Bacterial dephospho-CoA kinase presents a binder with a mixed chemical problem: nonpolar side chains lie among acidic and basic ones, and covering the former risks stripping water from the latter. The binder here is an 86-residue miniprotein that meets this surface with three helices and a loop. All structures and effects are predictions, and none rests on a binding measurement.

Target sequence: MKKNHSQPKAKPSPPHSHQSPQIIGLTGSIASGKSTVSQMIRKKDIPVICADLLARKALDPHTEASQKVRALFGKEIILRDGSINRKKLANLVFGNKNNLENLNSIVHPEVLQMIKDKINVLVKEGYRLIILDIPLLFEAKLDKLCDKTVVVYSPHKQIEERLKKRNGYSDQEIQKRIASQMDIEKKKTRADFVIDNSGTLEETRKQVKDLIGLLVARYSRTRRS

Starting binder: DDAGIAFFFSIMMRAAIYILLGPDEDGDDFDDEELEEKTDQILKVFVEIYKKRTDDDDSDEDEDEIYKNLKKQFELHLDEFKEEEE

Backbone model:
């Protein structure tokens, strides 16, 4: 089989839905500015899937998981608006191994299906680049699910200043929170790409623009191989 | 595989934290002692699930280490949740 014999198309094609996209993991540390960068990416019309929100949304009213939870634990855990009473669910499942295992077996497949469905819709709409916003990407070894990784970086001193000013944390609380995560300098070394959020918002925005341009160009070369 | 197991626990920990600490229109928050007890119960169940998913034949040898590692991960997810709500 001859390699790389396909000629590039003579002109760019419109978005199409049948190709697998490049999946980019986006992470940072507490107070590094990940949410700011995520918003900048969305403004460039690059889709961002937030895995945390899907775990929360899996138990929204009328989801398949919500219906299974209702069937399993009874209607007394359902509020008048059809949402789940979180306190009653917690009391039923967190002290009962079988109930927690049953809840986990319902929620995990729902979240996986929600991610697959979101990716499928985006592929059909022609997106070739998708961001997964994953907290604790490296700590949980989730970087293996991604083609490339991006860290939103801020130096330790700026992280400390933001935590003190924004949250009023003591120095001891700040050190505990920083120590509970992988060192941001280690994340910077380990990630494929870095967005430096130590400067102005405009400097950060330029880096986001440049990164997206690079990823789009790199995606085109990789897909032709 | 290891990445699939890690993703499973990330999702499960975030769901558990949301159930424990998410906004509640009725205002029935768990106090600190209740939260600590619920967290311990959650982690003990997660140890059992971890052992099943990794096909660990020695159910007792590494339980304390598994618990410690899962607790560390749970606390990291908890800190991220509190940052997002603030």
């Amino acid at each position: 089989m001859k390699k790389n014999h396909s000629q590039p198309k003579a002109k760019p094609s419109p978005p199409h839905s049948h190709q697998s996209p490049q999946i980019i993991g986006l992470t940072g540390s507490i107070a590094s500015g990940k949410s700011t960068v995520s918003q900048m990416i969305r403004k460039k019309d690059i889709p961002v899937i937030c895995a945390d929100l899907l775990a929360r949304k899996a138990l929204d009213p009328h989801t398949e998981a919500s219906q299974k939870v209702r069937a399993l634990f009874g209607k007394e855990i359902i509020l008048r608006d059809g949402s789940i009473n979180r306190k009653k669910l917690a009391n039923l499942v967190f002290g009962n191994k079988n109930n927690l295992e049953n809840l986990n077996s319902i929620v995990h497949p729902e979240v996986l299906q929600m991610i697959k469905d979101k990716i499928n819709v985006l592929v059909k709409e022609g997106y070739r680049l998708i961001i997964l916003d994953i907290p604790l990407l490296f700590e949980a070894k989730l970087d293996k699910l991604c083609d490339k990784t991006v860290v939103v970086y801020s130096p330790h001193k700026q992280i400390e200043e933001r935590l003190k000013k924004r949250n009023g944390y003591s120095d001891q609380e700040i050190q505990k929170r920083i120590a509970s995560q992988m060192d941001i300098e280690k994340k910077k070394t380990r990630a494929d790409f870095v967005i430096d959020n130590s400067g102005t918002l405009e400097e950060t925005r330029k880096q986001v623009k440049d990164l997206i341009g690079l990823l789009v160009a790199r995606y085109s070369r990789t897909r032709r191989s | 595989d290891d990445a699939g197991i890690a993703f499973f626990f990330s999702i499960m920990m975030r769901a558990a934290i949301y159930i424990l600490l998410g906004p509640d229109e009725d205002g029935d928050d768990f106090d600190d002692e209740e939260l600590e007890e619920k967290t311990d119960q959650i982690l003990k169940v997660f140890v059992e699930i971890y052992k099943k998913r990794t096909d660990d034949d020695d159910s007792d040898e590494d339980e304390d280490e598994i618990y410690k590692n899962l607790k560390k991960q749970f606390e990291l997810h908890l800190d991220e949740f509190k940052e997002e709500e603030e």

Each design is made from, and compared with, the best so far, called the parent.

## Design 1

A3G/F30Y comes out behind in the prediction and is dropped. In the parent, Ala3 of helix 1 meets target Lys144 and Leu145, while loop residue Phe30 rests against target Lys87, Ala90 and Asn91. The variant cannot be placed reliably, so its contacts are unknown. Glycine may loosen the helix, but either change could be responsible.

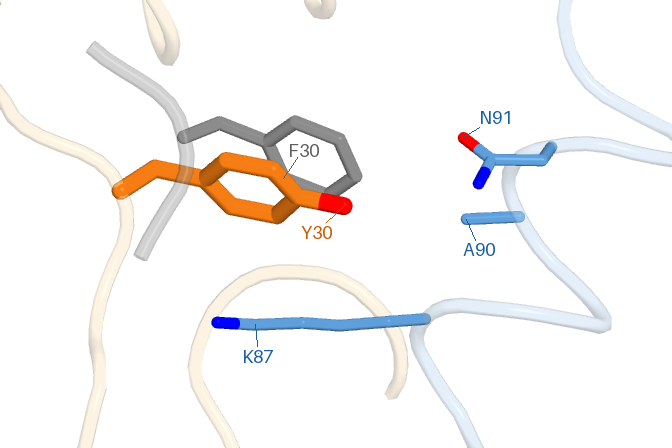
F30Y beside target Lys87, Ala90 and Asn91, with the old side chain gray, the new one orange and target residues blue. Throughout, dashed lines are the polar contacts of just the one model drawn; the discussion ignores those that don't recur across predictions.

## Design 2

With A15V/D28Y the prediction is about level, and the parent stays. Valine firms up a marginal contact between helix 1 and target Val107. In the loop, Tyr28 lies against target Lys87, where Asp28 made a backbone hydrogen bond. Gains and losses here and elsewhere may cancel.

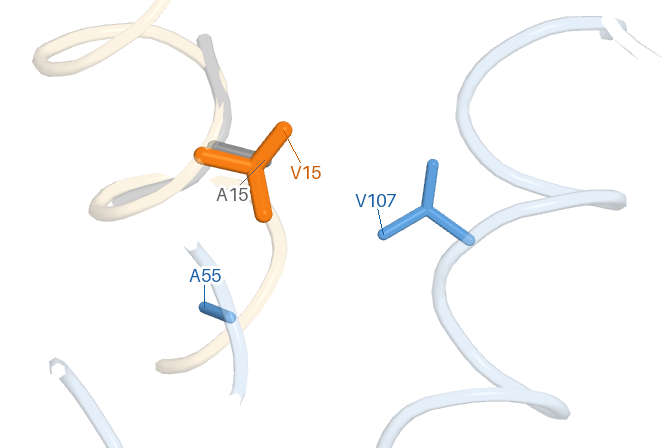
A15V with target Ala55 and Val107.

## Design 3

F8Y/R14N comes out far ahead in the prediction and becomes the parent. Both changes lie in helix 1. Tyr8 keeps the ring's contact with target His108 and adds a hydrogen bond to target Asn104. Arg14 formed a salt bridge with target Asp52 and touched Pro135; Asn14 instead hydrogen-bonds to both Asp52 and Arg56 of the target and contacts its Ala55. A neutral amide plausibly suits this pair of opposite charges better than a cation does, although neither change is tested alone.

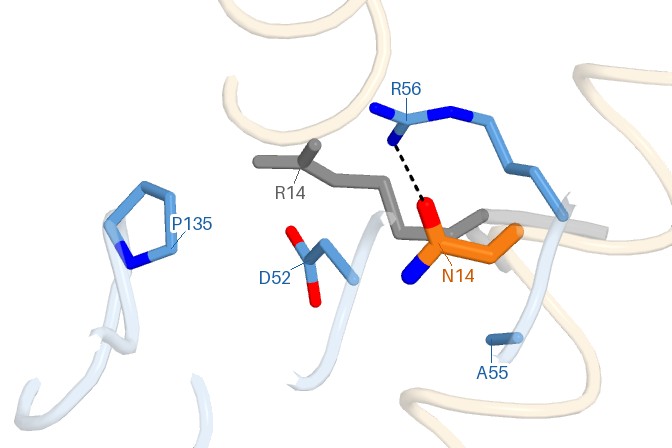
R14N among target Asp52, Ala55, Arg56 and Pro135.

## Design 4

L20V/E48R falls far behind in the prediction and is discarded. The parent's Leu20, in helix 1, touches target Phe94 and makes a backbone hydrogen bond to target Arg86; Glu48, in helix 2, only grazes target Lys97. No dependable complex emerges. Valine's weaker helix preference, or a new positive charge near that lysine, could contribute.

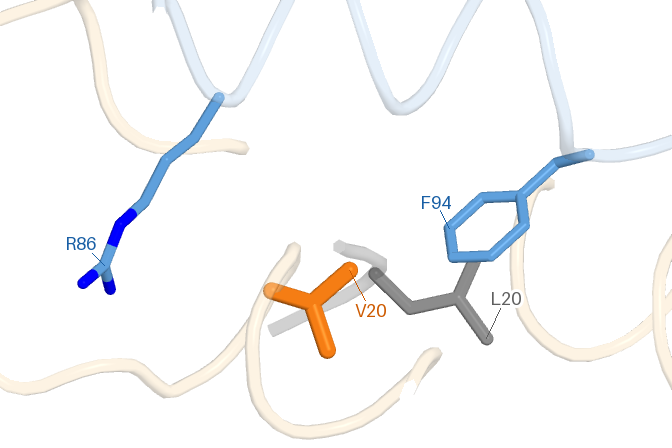
L20V near target Arg86 and Phe94.

## Design 5

The related pair L20V/E48Q also comes out far behind in the prediction. Val20 still reaches target Phe94, Gln48 finds no lasting partner, and the binder loses hydrogen bonds to target Lys87 and Asp52. Suspicion falls on the shared valine, though both designs also remove binder Glu48. The parent stands.

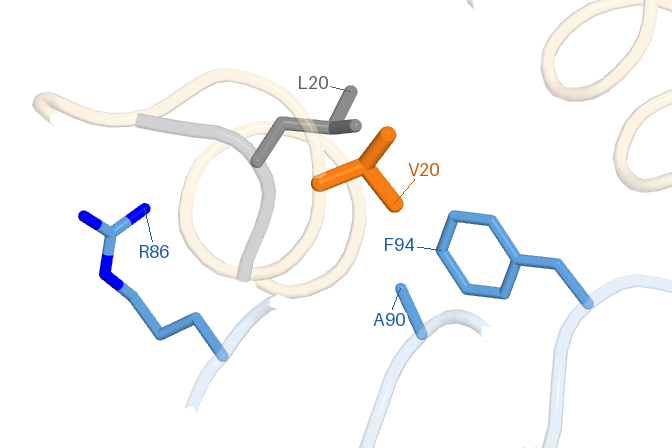
L20V with target Arg86, Ala90 and Phe94.

## Design 6

The prediction puts Y8S/M12Y far behind, and neither change is kept. In helix 1, Ser8 hydrogen-bonds to target His108 but gives up the ring that covered it and target Asn104. Tyr12 retains methionine's contact with Asn104 while losing target Leu100. Reduced nonpolar contact is a likely cost.

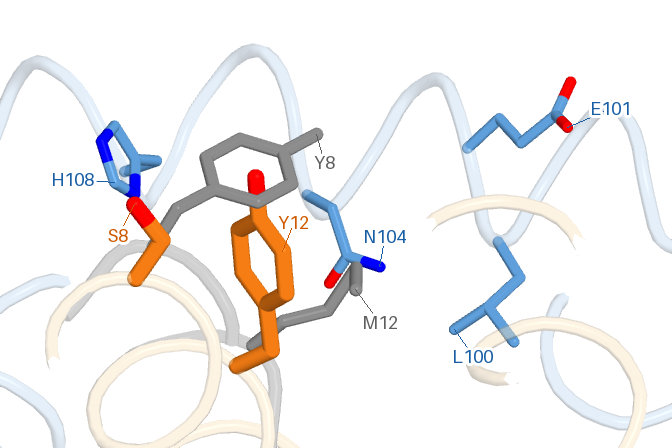
Y8S/M12Y facing target Leu100, Glu101, Asn104 and His108.

## Design 7

F30I/E84D is roughly even in the prediction and is not adopted. Ile30 loses the loop ring's contacts with target Lys87 and Ala90, suggesting that they are dispensable. In helix 3, the shorter Asp84 preserves glutamate's salt bridge to target Arg56.

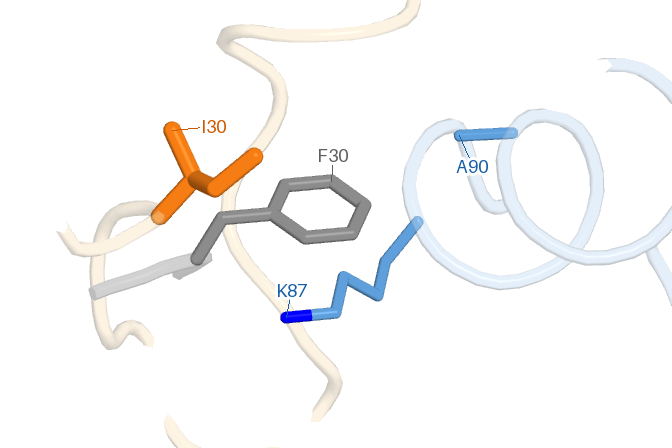
F30I beside target Lys87 and Ala90.

## Design 8

A6L/P23G makes little difference to the prediction, so the parent remains. Leu6 extends a helix 1 contact with target Ala140 to neighboring Lys141. Gly23 loses the loop proline's backbone hydrogen bond to target Arg86. Either both effects are small or they offset each other.

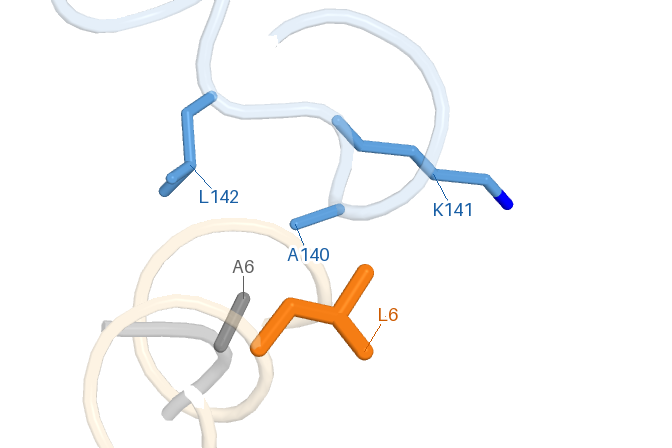
A6L with target Ala140, Lys141 and Leu142.

## Design 9

I19R/P23I lands far behind in the prediction and is set aside. In the parent, Ile19 of helix 1 nestles among target Arg86, Leu89, Ala90 and Phe94, and both it and binder Pro23 make backbone hydrogen bonds to that arginine. The variant's placement is too uncertain to interpret. Putting a charge into a largely nonpolar patch, beside another cation, is probably costly, though the loop change may also matter.

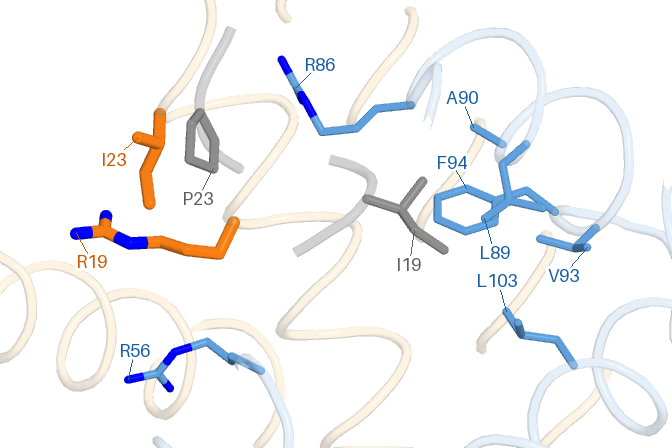
I19R/P23I laid onto the parent's pose, with target Arg56, Arg86, Leu89, Ala90, Val93, Phe94 and Leu103.

## Design 10

N14K/L76A comes out behind in the prediction, leaving the parent in place. Lys14 restores a salt bridge to target Asp52 but loses asparagine's hydrogen bonds to it and to target Arg56. In helix 3, Ala76 keeps target Leu136 and Ser180 but no longer reaches Glu139 or Gln181. The result fits a preference for an amide at binder position 14, yet the lost leucine bulk could equally explain it.

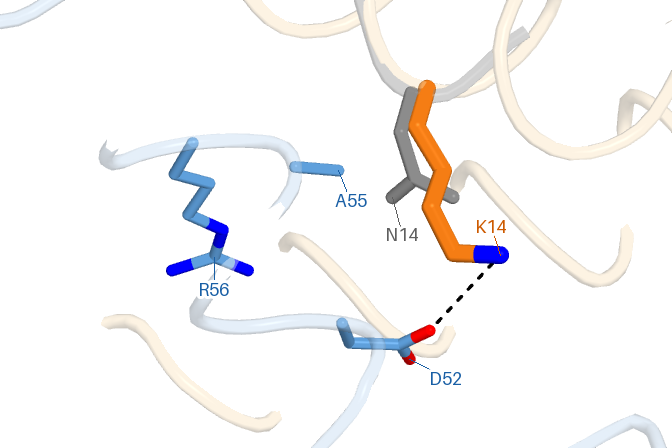
N14K facing target Asp52, Ala55 and Arg56.

## Design 11

For D24Q/D29E, the prediction is essentially unchanged, and the parent is retained. Both loop positions lose salt bridges to target Arg86. Gln24 instead hydrogen-bonds to the target backbone at Ile84 and Arg86, which may compensate, while Glu29 keeps a backbone hydrogen bond to target Lys87.

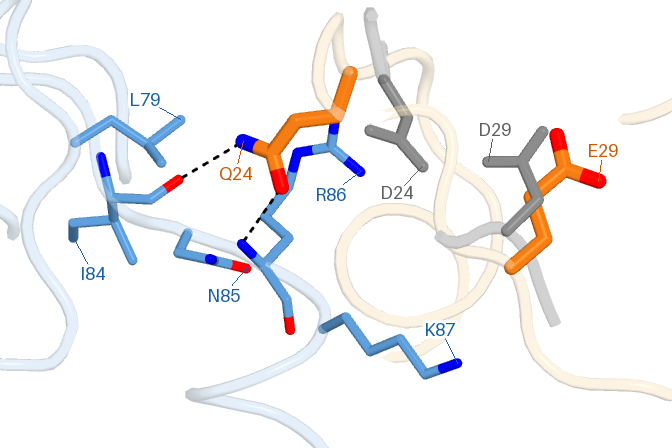
D24Q/D29E near target Leu79, Ile84, Asn85, Arg86 and Lys87.

## Design 12

I42S/Q73Y comes out far behind in the prediction and goes no further. The parent's Ile42, in helix 2, lies against target Phe94 and Leu100; Gln73, in helix 3, merely brushes target Leu136 and Glu139. The variant yields no trustworthy arrangement. Small, polar serine would probably cover the hydrophobic pair poorly, but an effect of the tyrosine cannot be excluded.

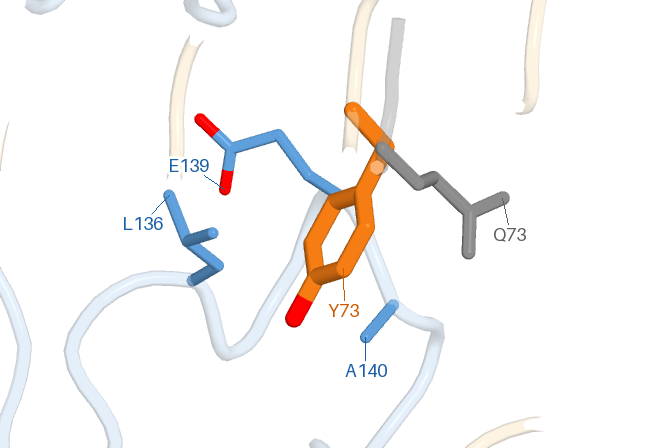
Q73Y laid onto the parent's pose, beside target Leu136, Glu139 and Ala140.

## Design 13

At the same positions, I42F/Q73M comes out ahead in the prediction and becomes the parent. Phe42 offers target Phe94 and Leu100 a larger, aromatic surface. Met73 settles against target Glu139 and Ala140, where glutamine made little contact. Better nonpolar coverage at either position may explain the gain, which comes despite losing the hydrogen bond between binder Tyr8 and target Asn104.

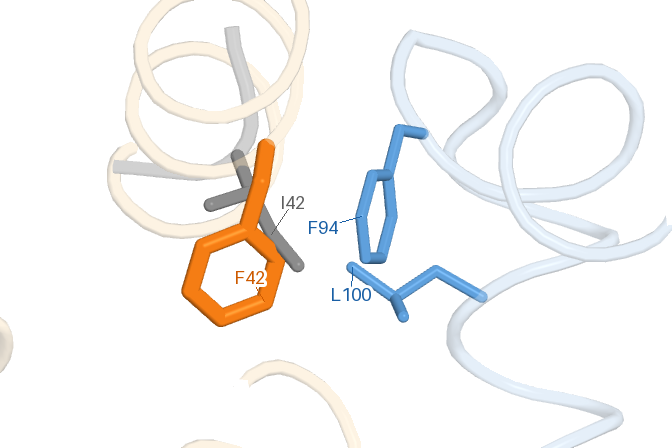
I42F against target Phe94 and Leu100.

## Design 14

D26L/K38H drops far behind in the prediction and is not kept. Loop residue Leu26 touches target Asp81 but forfeits aspartate's salt bridge to target Arg80. In helix 2, His38 preserves lysine's contacts with target Asn91 and Phe94 and adds Ala90. The lost charge pair is thus a plausible cause, and another, between binder Lys52 and target Glu101, also disappears.

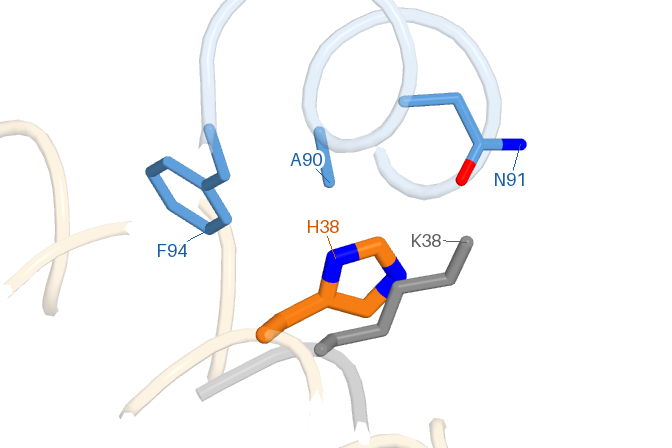
K38H with target Ala90, Asn91 and Phe94.

## Design 15

The prediction places E34D/I49M far behind, so the parent holds. Both changes are in helix 2. Asp34 loses glutamate's salt bridge to target Lys87, presumably for lack of reach. Met49 keeps target Leu100 and Glu101 but trades Lys97 for Asn104. Helix 1 contacts also shift, so the cost cannot be assigned to one site.

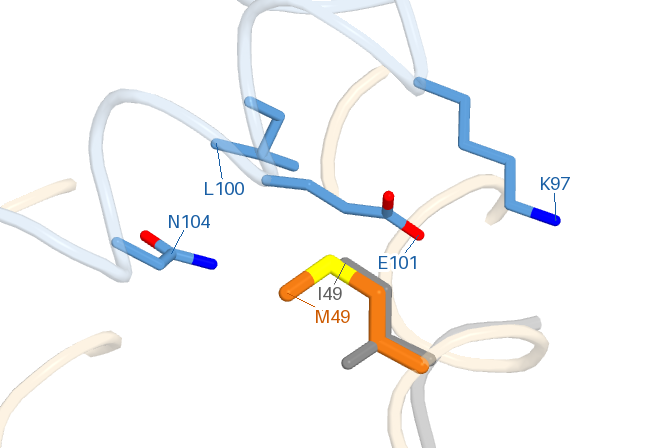
I49M among target Lys97, Leu100, Glu101 and Asn104.

## Design 16

V45N/L76V comes out far behind in the prediction and is dropped. Val45 in helix 2 covered target Gly95, Asn96, Lys97 and Leu100; asparagine keeps only Lys97 of these and hydrogen-bonds to the backbone of target Phe94. In helix 3, Val76 loses target Glu139 and Ser180. The new hydrogen bond apparently cannot repay the lost packing.

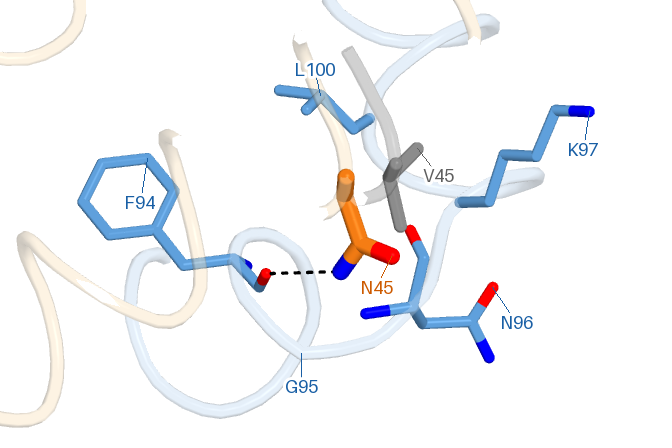
V45N beside target Phe94, Gly95, Asn96, Lys97 and Leu100.

## What the target asks of a binder

Design 13 is the best overall. It carries F8Y/R14N/I42F/Q73M and comes out far ahead of the start in the prediction, with a confidently modelled interface.

Final binder: DDAGIAFYFSIMMNAAIYILLGPDEDGDDFDDEELEEKTDQFLKVFVEIYKKRTDDDDSDEDEDEIYKNLKKMFELHLDEFKEEEE

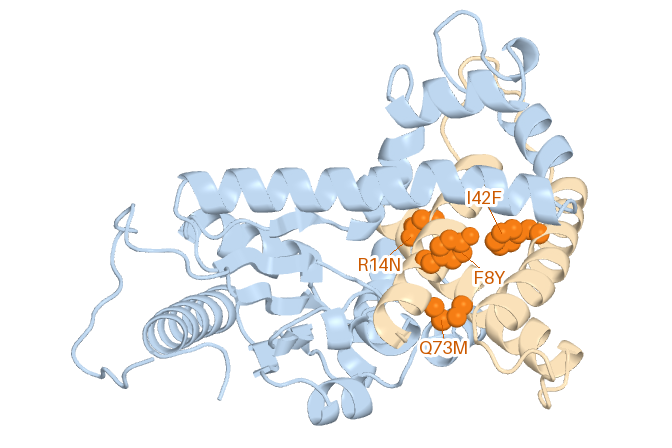
The final complex, with the target pale blue, the binder pale orange and side chains that differ from the start as orange spheres.

The predictions favor substantial nonpolar side chains around target Phe94 and Leu100, supplied by binder Met12, Ile19, Leu20, Phe42, Val45 and Ile49. Binder Phe7 and Tyr8 set rings against target His108, while Met73 and Leu76 of helix 3 cover the region around target Glu139. Among polar groups, they favor a neutral amide at binder position 14, between target Asp52 and Arg56, and acids at positions 26 and 34 that reach target Arg80 and Lys87. Binder positions 24, 28 and 29 appear more tolerant.

The predictions argue against a charge at binder position 19, small polar residues at 8, 42 or 45, and shortening the leucines at 20 or 76. Because every change is tried with a partner, these preferences remain inferences. Together they suggest preserving nonpolar coverage first, and adding hydrogen bonds where that coverage survives.